The surface covered by this antibody Fv is a patch of strands and loops on large ribosomal subunit protein uL16, where nonpolar side chains lie among charged ones and exposed backbone.

Target: MLLPKRTKFRKQFRGRMTGDAKGGDYVAFGDYGLIAMEPAWIKSNQIEACRIVMSRHFRRGGKIYIRIFPDKPVTKKPAETRMGKGKGAVEYWVSVVKPGRVMFEVAGVTEEQAKEAFRLAGHKLPIQTKMVKREVYDEAQ

Starting Fv: VH: QITLKESGPTLVKPTQTLTLTCTFSGFSLTNKQVGVSWIRQPPGKALEWLASIGFEDKKSYNPSLKSRLTVTKDTSKNQVVLTMTNMDPVDTATYYCARFYDGYFDYWGQGTLVTVSS VL: DIQMTQSPSSLSTSVGDRVTITCRASQDLYNILAWYQQKPGKAPKLLIYDATTLQSGVASRFSGSGSGTDFTFTISSLQPEDVATYFCQQSLKKPYTFGQGTKLEIK

This is the structural model for those sequences.
């Protein structure tokens, strides 16, 4: 499970670094993308589960891009109302997603392989998802 | 065979609460991709999505109407119930329930016209 | 909210003619768009989903194309039973929104 520093994570997870407009609303790196259809907090272990099931389906072929990063810490308790020392520790990390967010992309696989991989990955997520294909723009002359 | 049918009052006075029931058959709400939705159509106007309810009692509402809407289900009776408070004449419309499958409304009830007038 | 704009708002053509209806979204939908047919006094019927995929049991003269923000619905050869209002619907973001409809009539 990845628990990255922000700078290093950005390089390693490598979404398109574009974005201020919450980049990841389009398929940028792969041929196919898996988008969120509902808002959710996606836990880091859910992201890893998706990666594993897709990698297994491809038999380590193709390439998987993870476009979401679990940068929001979630704590298990407020210390203020309890006698505790060791105030609320980070219990897990989440990525906040909204509908339309590209969460994963894949390349170097057939459409049938991508569809099945994304179906398997979707079962690991707490929300509905859909596969989309990289948009090819017609060039205006 | 998948069917849905709306039932409830056809005439409601302003400020009253509308309660509509959708009775469906031929599918269940046990699949993550399946839900039942309410959509309305004012006479001569575009369809407007109101609410959806699905797997594990997940609910969603049109934000413009969220404070007035409640959707619930009774899986033992294959029913979904829509409640809409504070009805107004502009809410006069045909109200449909539809199966929401994988992002789209693939089966619709016949609809029920609800008129809101004094 | 994602606005859906259809063109034309109404259309009158002859049996056998090719019919083309367009739908423009205010945001990129990828392919997450559907087309519906609504005959007078009836509930809508899903014809096409994911922009191009024909729903089971729907006649092959109906087709859809496009992606992103610009989508096209086509009837290759108009039949008398195709008199209806046609509309698009996006399912990418809530609230799910519909086009205002295109009323199709026969001359």
């Amino acid at each position: 499970m990845l628990l990255p520093k922000r700078t290093k994570f950005r390089k390693q997870f490598r979404g398109r670094m574009t974005g201020d407009a919450k980049g990841g609303d389009y398929v940028a790196f792969g041929d196919y993308g898996l988008i969120a259809m509902e808002p959710a907090w996606i836990k880091s272990n859910q992201i890893e589960a998706c990666r594993i099931v897709m990698s297994r389906h491809f038999r380590r072929g193709g390439k998987i891009y993870i476009r979401i990063f679990p940068d929001k810490p979630v704590t298990k308790k407020p210390a203020e109302t309890r006698m505790g020392k060791g105030k609320g520790a980070v219990e897990y990390w989440v990525s906040v997603v909204k509908p339309g967010r590209v969460m994963f992309e894949v390349a170097g696989v057939t459409e049938e392989q991508a569809k099945e991989a994304f179906r398997l990955a979707g079962h690991k997520l707490p929300i509905q998802t859909k596969m989309v294909k990289r948009e090819v723009y017609d060039e205006a002359q | 065979q998948i069917t849905l049918k709306e039932s409830g009052p056809t005439l409601v006075k302003p400020t009253q609460t509308l309660t509509l029931t959708c009775t469906f058959s031929g599918f269940s709400l046990t699949n993550k991709q399946v839900g039942v939705s309410w959509i309305r159509q004012p006479p001569g106007k575009a369809l407007e999505w109101l609410a959806s309810i699905g797997f594990e009692d997940k609910k969603s509402y049109n934000p413009s109407l969220k404070s007035r809407l409640t959707v619930t289900k009774d899986t033992s009776k294959n029913q979904v119930v829509l409640t809409m408070t504070n009805m107004d004449p502009v809410d006069t419309a045909t109200y449909y329930c539809a199966r929401f499958y994988d992002g789209y409304f693939d089966y619709w009830g016949q609809g029920t016209l609800v008129t809101v007038s004094s | 909210d994602i606005q859906m704009t259809q063109s034309p708002s109404s259309l009158s053509t002859s049996v056998g003619d090719r019919v083309t209806i367009t739908c423009r979204a205010s945001q990129d939908l990828y392919n997450i768009l559907a087309w519906y047919q609504q005959k007078p006094g009836k509930a809508p019927k899903l014809l096409i989903y994911d922009a191009t995929t024909l729903q089971s049991g729907v006649a092959s003269r109906f087709s859809g194309s496009g992606s992103g923000t610009d989508f096209t619905f086509t009837i290759s050869s108009l039949q008398p039973e195709d008199v209806a209002t046609y509309f698009c619907q996006q399912s990418l973001k809530k609230p799910y929104t519909f086009g205002q409809g295109t009323k199709l009539e026969i001359k």

All structures, and all verdicts on binding, are computed rather than measured. Binder residues carry H: (heavy) or L: (light) and are numbered sequentially along each chain; target residues have no prefix. Each variant is made from and compared with the template, the best design so far.

In the starting template, H:D102 and L:D50 form salt bridges with K130, and H:K58 forms one with E38. H:K32 hydrogen-bonds to the backbone of L125 and I127, while L:Y30 and L:I32 cover nonpolar residues including I35 and V132.

H:K32->E / H:V34->Y / H:K58->R / L:L92->D is expected to reduce affinity. No reliable pose emerges, so its contacts are unknown. Reversing the charge at H:K32, or placing a carboxylate near I35 and M37, may be responsible.

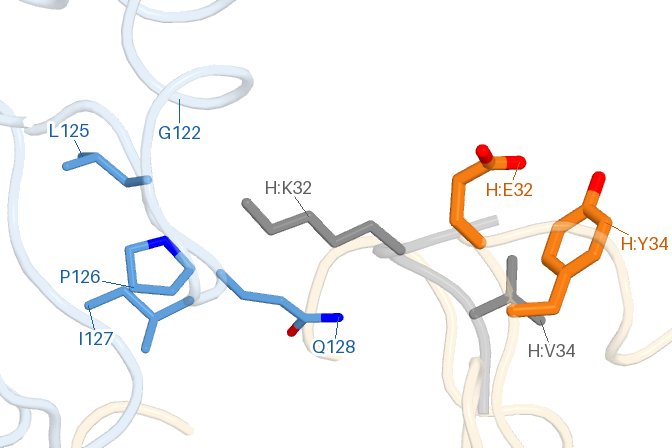
H:K32->E / H:V34->Y overlaid on the template pose near L125, I127 and Q128, with old side chains gray, new ones orange and target residues blue. Each close-up shows one of several predicted models, with close polar atoms joined by dashes; some don't hold up in repeat predictions, and the text doesn't count them.

The calculation disfavors H:G35->R / H:F100->L. Neither original residue, in CDR-H1 and CDR-H3 respectively, touches the target steadily, and the variant cannot be placed with confidence, so contacts do not explain the result.

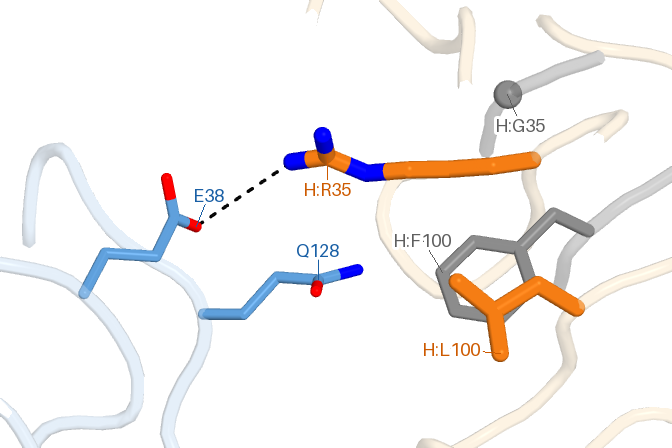
H:G35->R / H:F100->L beside E38 and Q128.

H:K32->D / L:D50->R / L:L92->I / L:K93->G is predicted to bind more weakly. Its pose is uncertain, but L:R50 replaces a salt-bridge partner of K130 with a like charge, and glycine removes the side chain that rests on P99. Either could contribute.

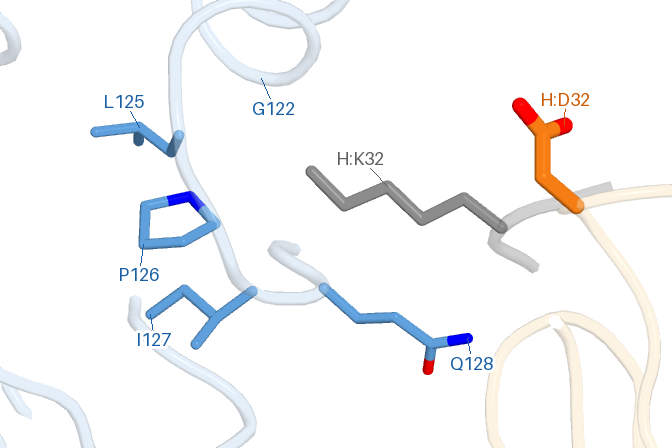
H:K32->D overlaid on the template pose near L125, P126, I127 and Q128.

H:G35->R / L:Y30->I is expected to enhance affinity and becomes the template. Where glycine makes no steady contact, H:R35 forms a salt bridge with E38 and lies against Q128. In CDR-L1, L:I30 only grazes D25 and E135, giving up the tyrosine's broad packing and its hydrogen bonds to the D25 and Y26 backbone. The pose shifts, bringing H:Q33 and H:F100 onto Q128 and separating L:D28 from the like-charged E135. Since the same arginine is disfavored alongside H:F100->L, its value appears to depend on context.

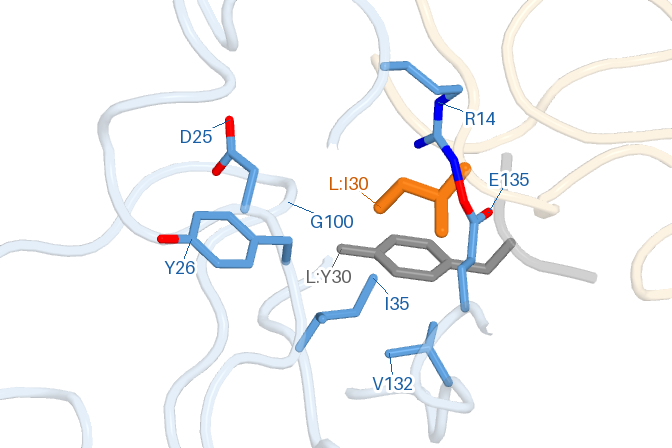
L:Y30->I among D25, Y26, I35, V132 and E135.

H:K58->N / H:D102->N is far less likely to bind, by the model, and yields no dependable pose. The edits neutralize the CDR-H2 partner of E38 and the CDR-H3 partner of K130. Losing both salt bridges is a plausible cause, although their shares cannot be separated.

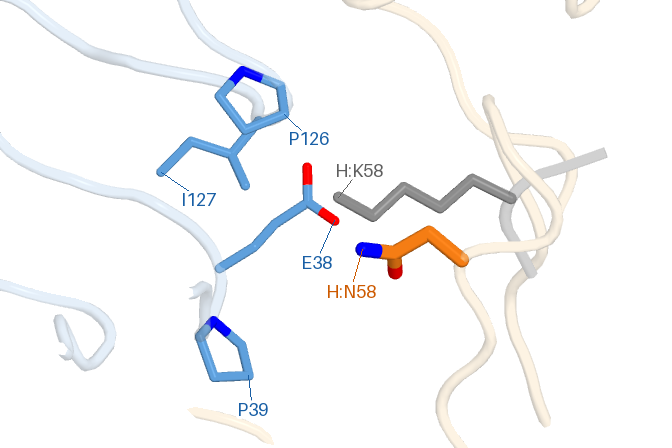
H:K58->N near E38, P39 and P126.

H:R35->W / H:K58->N / H:Y101->D / L:I32->V is predicted to be highly damaging. Its placement is unresolved, but E38 loses both heavy-chain cations, and the side chain against M37 and K130 is shortened. The lost charge pairing may account for part of the drop.

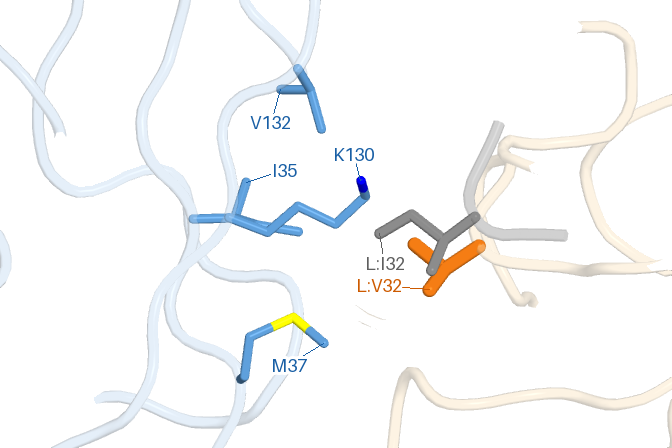
L:I32->V beside I35, M37, K130 and V132.

H:Q33->N / H:K58->N is strongly disfavored by the calculation, which settles on no pose. In the template, H:Q33 hydrogen-bonds to the backbone of I127 and T129. Asparagine keeps the amide but is one carbon shorter and may not reach, while the second edit removes a salt bridge to E38.

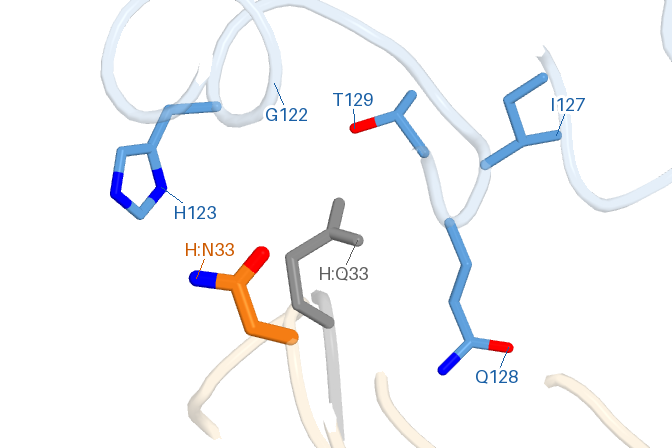
H:Q33->N overlaid on the template pose near I127, Q128 and T129.

H:Y104->R / L:I30->L is predicted to bind more tightly, and both edits are carried forward. L:L30 packs against D25, which isoleucine only brushes. H:R104 exchanges the tyrosine's packing against K130 for a nearby like charge, ordinarily a penalty, so the contacts explain the gain only in part.

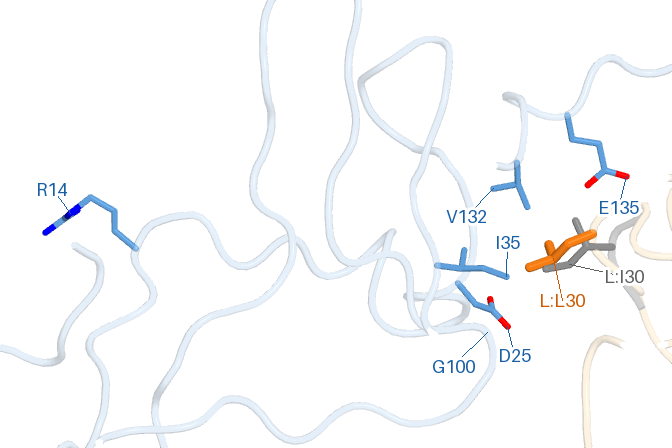
L:I30->L near D25, I35, V132 and E135.

L:I32->W / L:L92->S is expected to reduce affinity sharply, and its binding mode is undefined. Tryptophan may be too bulky for the space L:I32 fills against K130 and V132. Serine also removes a nonpolar CDR-L3 side chain bordering I35, P99 and G100.

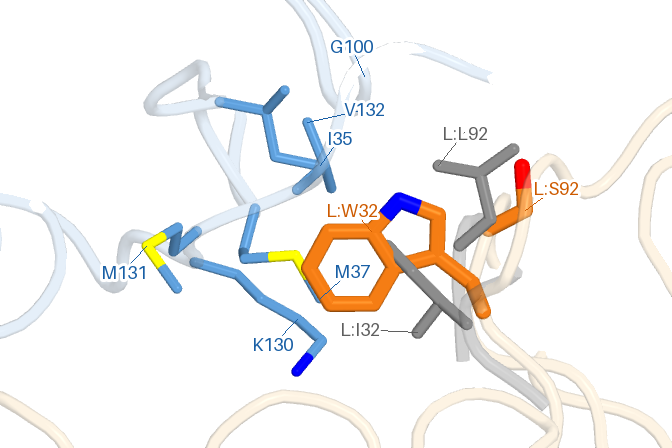
L:I32->W / L:L92->S overlaid on the template pose near I35, M37, K130 and V132.

H:T30->D / H:K58->N / H:G103->Q / L:L30->I is strongly favored by the calculation and becomes the template. H:Q103 packs against M37 and K130, which glycine scarcely reaches. In a shifted pose, the restored L:I30 meets helical Y137, L:N31 meets V136, and hydrogen bonds form from H:R35 to Q128 and from H:K32 to the G122 backbone. H:D30, like the threonine, makes no steady contact.

The added packing and hydrogen bonds plausibly drive the gain, though no edit is isolated. H:N58 gives up the salt bridge to E38, so the lysine is dispensable here, and H:K58->N need not be the cause of the earlier losses.

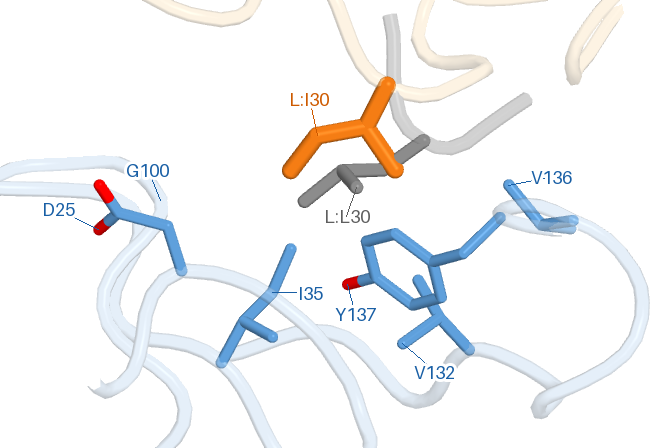
L:L30->I near D25, V132, V136 and Y137.

H:R35->K / H:F100->Y is predicted to bind far more weakly, with no trustworthy pose. Lysine keeps the charge but may not engage E38 and Q128 together as the branched guanidinium does. The hydroxyl added to H:F100, which lies at the edge of Q128, could also interfere.

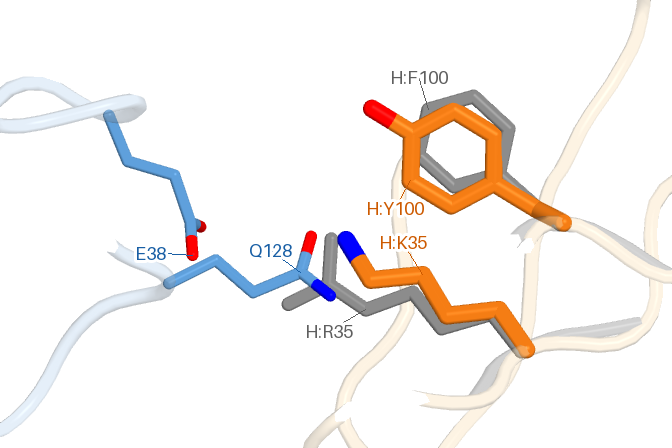
H:R35->K / H:F100->Y overlaid on the template pose beside E38 and Q128.

The model rates H:D102->R / L:D28->H / L:I30->V / L:I32->Y much less likely to bind and cannot position it reliably. Arginine would turn the attraction to K130 into repulsion. Tyrosine may also crowd M37 and K130, and valine offers Y137 less surface.

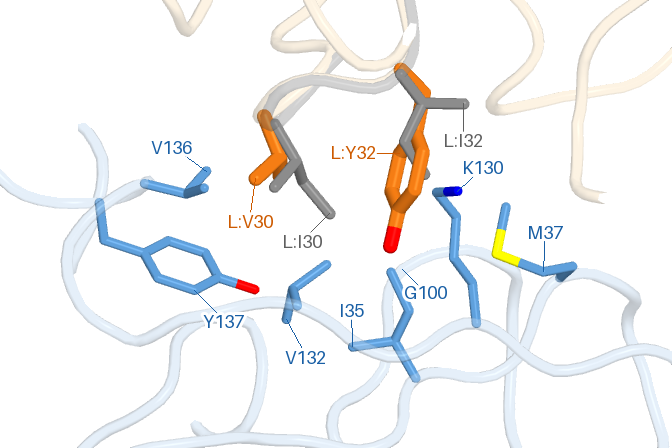
L:I32->Y / L:I30->V overlaid on the template pose near M37, K130 and Y137.

H:N58->D / L:I32->M / L:S91->D / L:L92->I is predicted to be severely damaging. Its contacts are undetermined, but the template pose would put one new carboxylate near acidic E38 and another near nonpolar M37, both probably costly. Methionine may also fit against M37 and K130 less well than branched isoleucine.

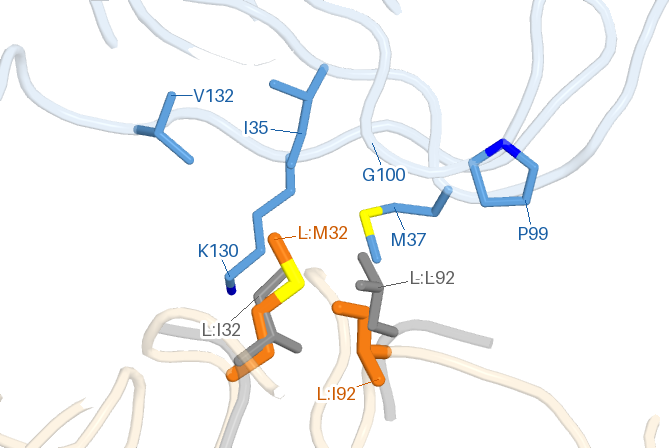
L:I32->M / L:L92->I among I35, M37, P99 and K130.

For H:K32->S / H:D102->P, a large reduction in affinity is expected. H:S32 keeps the hydrogen bonds to the G122 and L125 backbone and adds packing against P126, whereas H:P102 loses both the salt bridge and the backbone hydrogen bond to K130. The pose shifts, and although H:Q33 gains contacts, the H:R35 hydrogen bond to Q128 and the L:I30 contact with Y137 disappear. Proline seems the likelier cause.

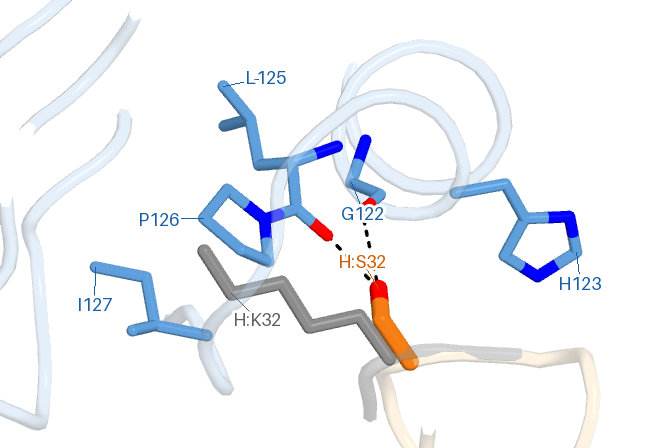
H:K32->S near G122, L125 and P126, with the template overlaid on the variant's pose.

H:R35->Q / H:D102->Y / L:I30->Y / L:K93->W is predicted to bind much more weakly, and no clear pose is found. The heavy-chain edits remove charged partners of both E38 and K130, a likely source of the loss. The light-chain edits put large aromatic rings where the template meets Y137 and P99, which may add crowding.

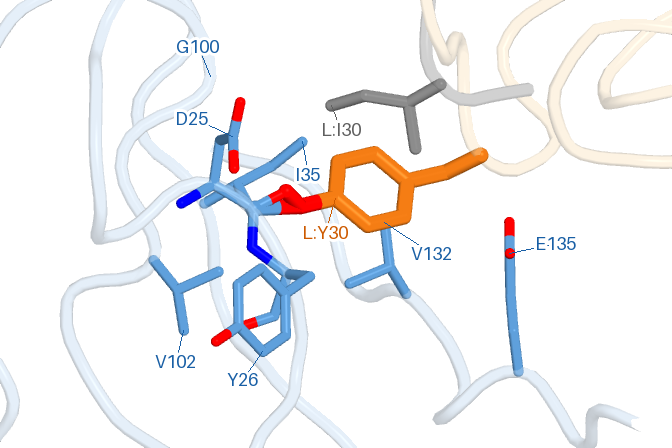
L:I30->Y near D25, Y26, I35 and V132.

By the model, H:R35->H / H:F100->Y is far less likely to bind, and its orientation is uncertain. Histidine is shorter than arginine and mostly neutral, so it probably cannot keep the salt bridge to E38 while hydrogen-bonding to Q128. Because H:F100->Y accompanies both this edit and H:R35->K, the tyrosine beside Q128 could also explain both losses.

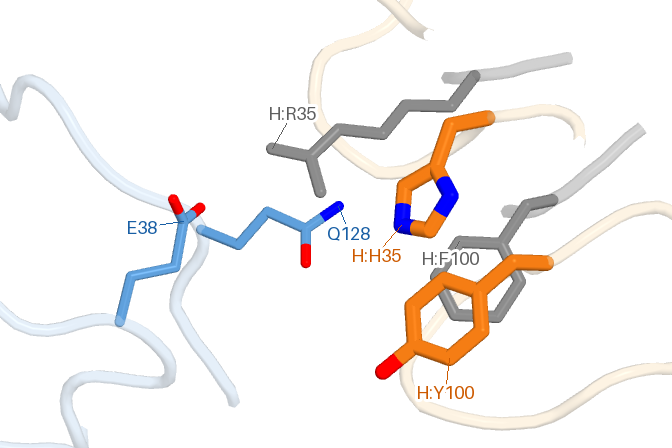
H:R35->H / H:F100->Y beside E38 and Q128.

L:I30->P / L:K93->G is heavily disfavored by the calculation. The original side chains rest on Y137 and P99 respectively, and neither replacement holds a steady contact. As the pose moves, H:D102 gains packing against K130, but L:N31 leaves V136 and H:R35 loses its hydrogen bond to Q128, suggesting that light-chain packing helps orient the whole Fv.

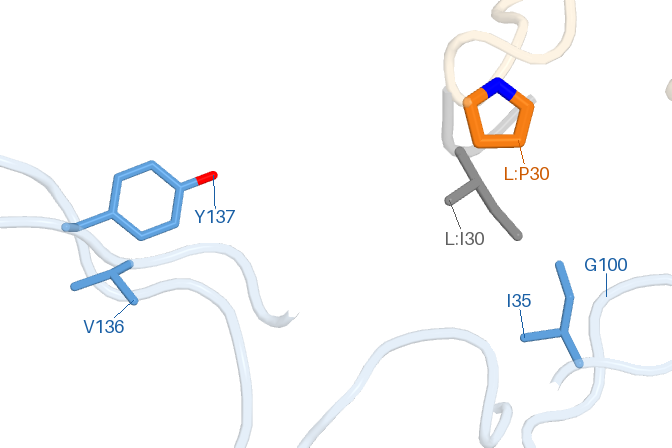
L:I30->P near I35, G100, V136 and Y137.

The best design overall carries H:T30->D / H:G35->R / H:K58->N / H:G103->Q / H:Y104->R / L:Y30->I. It is predicted to bind far more tightly than the starting Fv, and its interface is modelled with confidence.

Final Fv: VH: QITLKESGPTLVKPTQTLTLTCTFSGFSLDNKQVRVSWIRQPPGKALEWLASIGFEDNKSYNPSLKSRLTVTKDTSKNQVVLTMTNMDPVDTATYYCARFYDQRFDYWGQGTLVTVSS VL: DIQMTQSPSSLSTSVGDRVTITCRASQDLINILAWYQQKPGKAPKLLIYDATTLQSGVASRFSGSGSGTDFTFTISSLQPEDVATYFCQQSLKKPYTFGQGTKLEIK

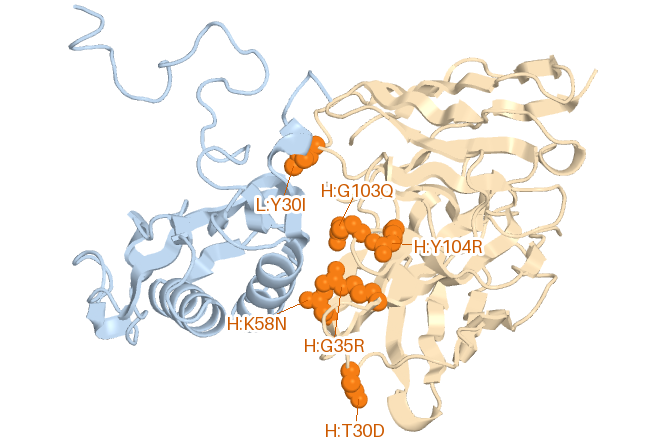
The final complex, with the target pale blue, the binder pale orange and the side chains that differ from the start shown as orange spheres.

The predictions favor a binder that complements the charges of K130 and E38 and packs closely around them. K130 takes carboxylates from H:D102 and L:D50, while H:Q103 and L:I32 lie against it and M37. E38 pairs with L:K94 and with H:R35, whose arginine also hydrogen-bonds to Q128. Around this core, the favored design has a hydrogen-bond donor at H:K32 for the G122 and L125 backbone, a branched aliphatic side chain at L:I30 against Y137, and side chains at L:N31 and L:K93 long enough to reach V136 and P99.

The calculation disfavors every variant that replaces H:R35, H:D102 or L:I32, as well as those that introduce an acid at H:K32, H:N58, L:S91 or L:L92, or reduce L:K93 to glycine. These are the edits to avoid, with the caution that each is tested only in combination, so its own share of the predicted loss is an inference.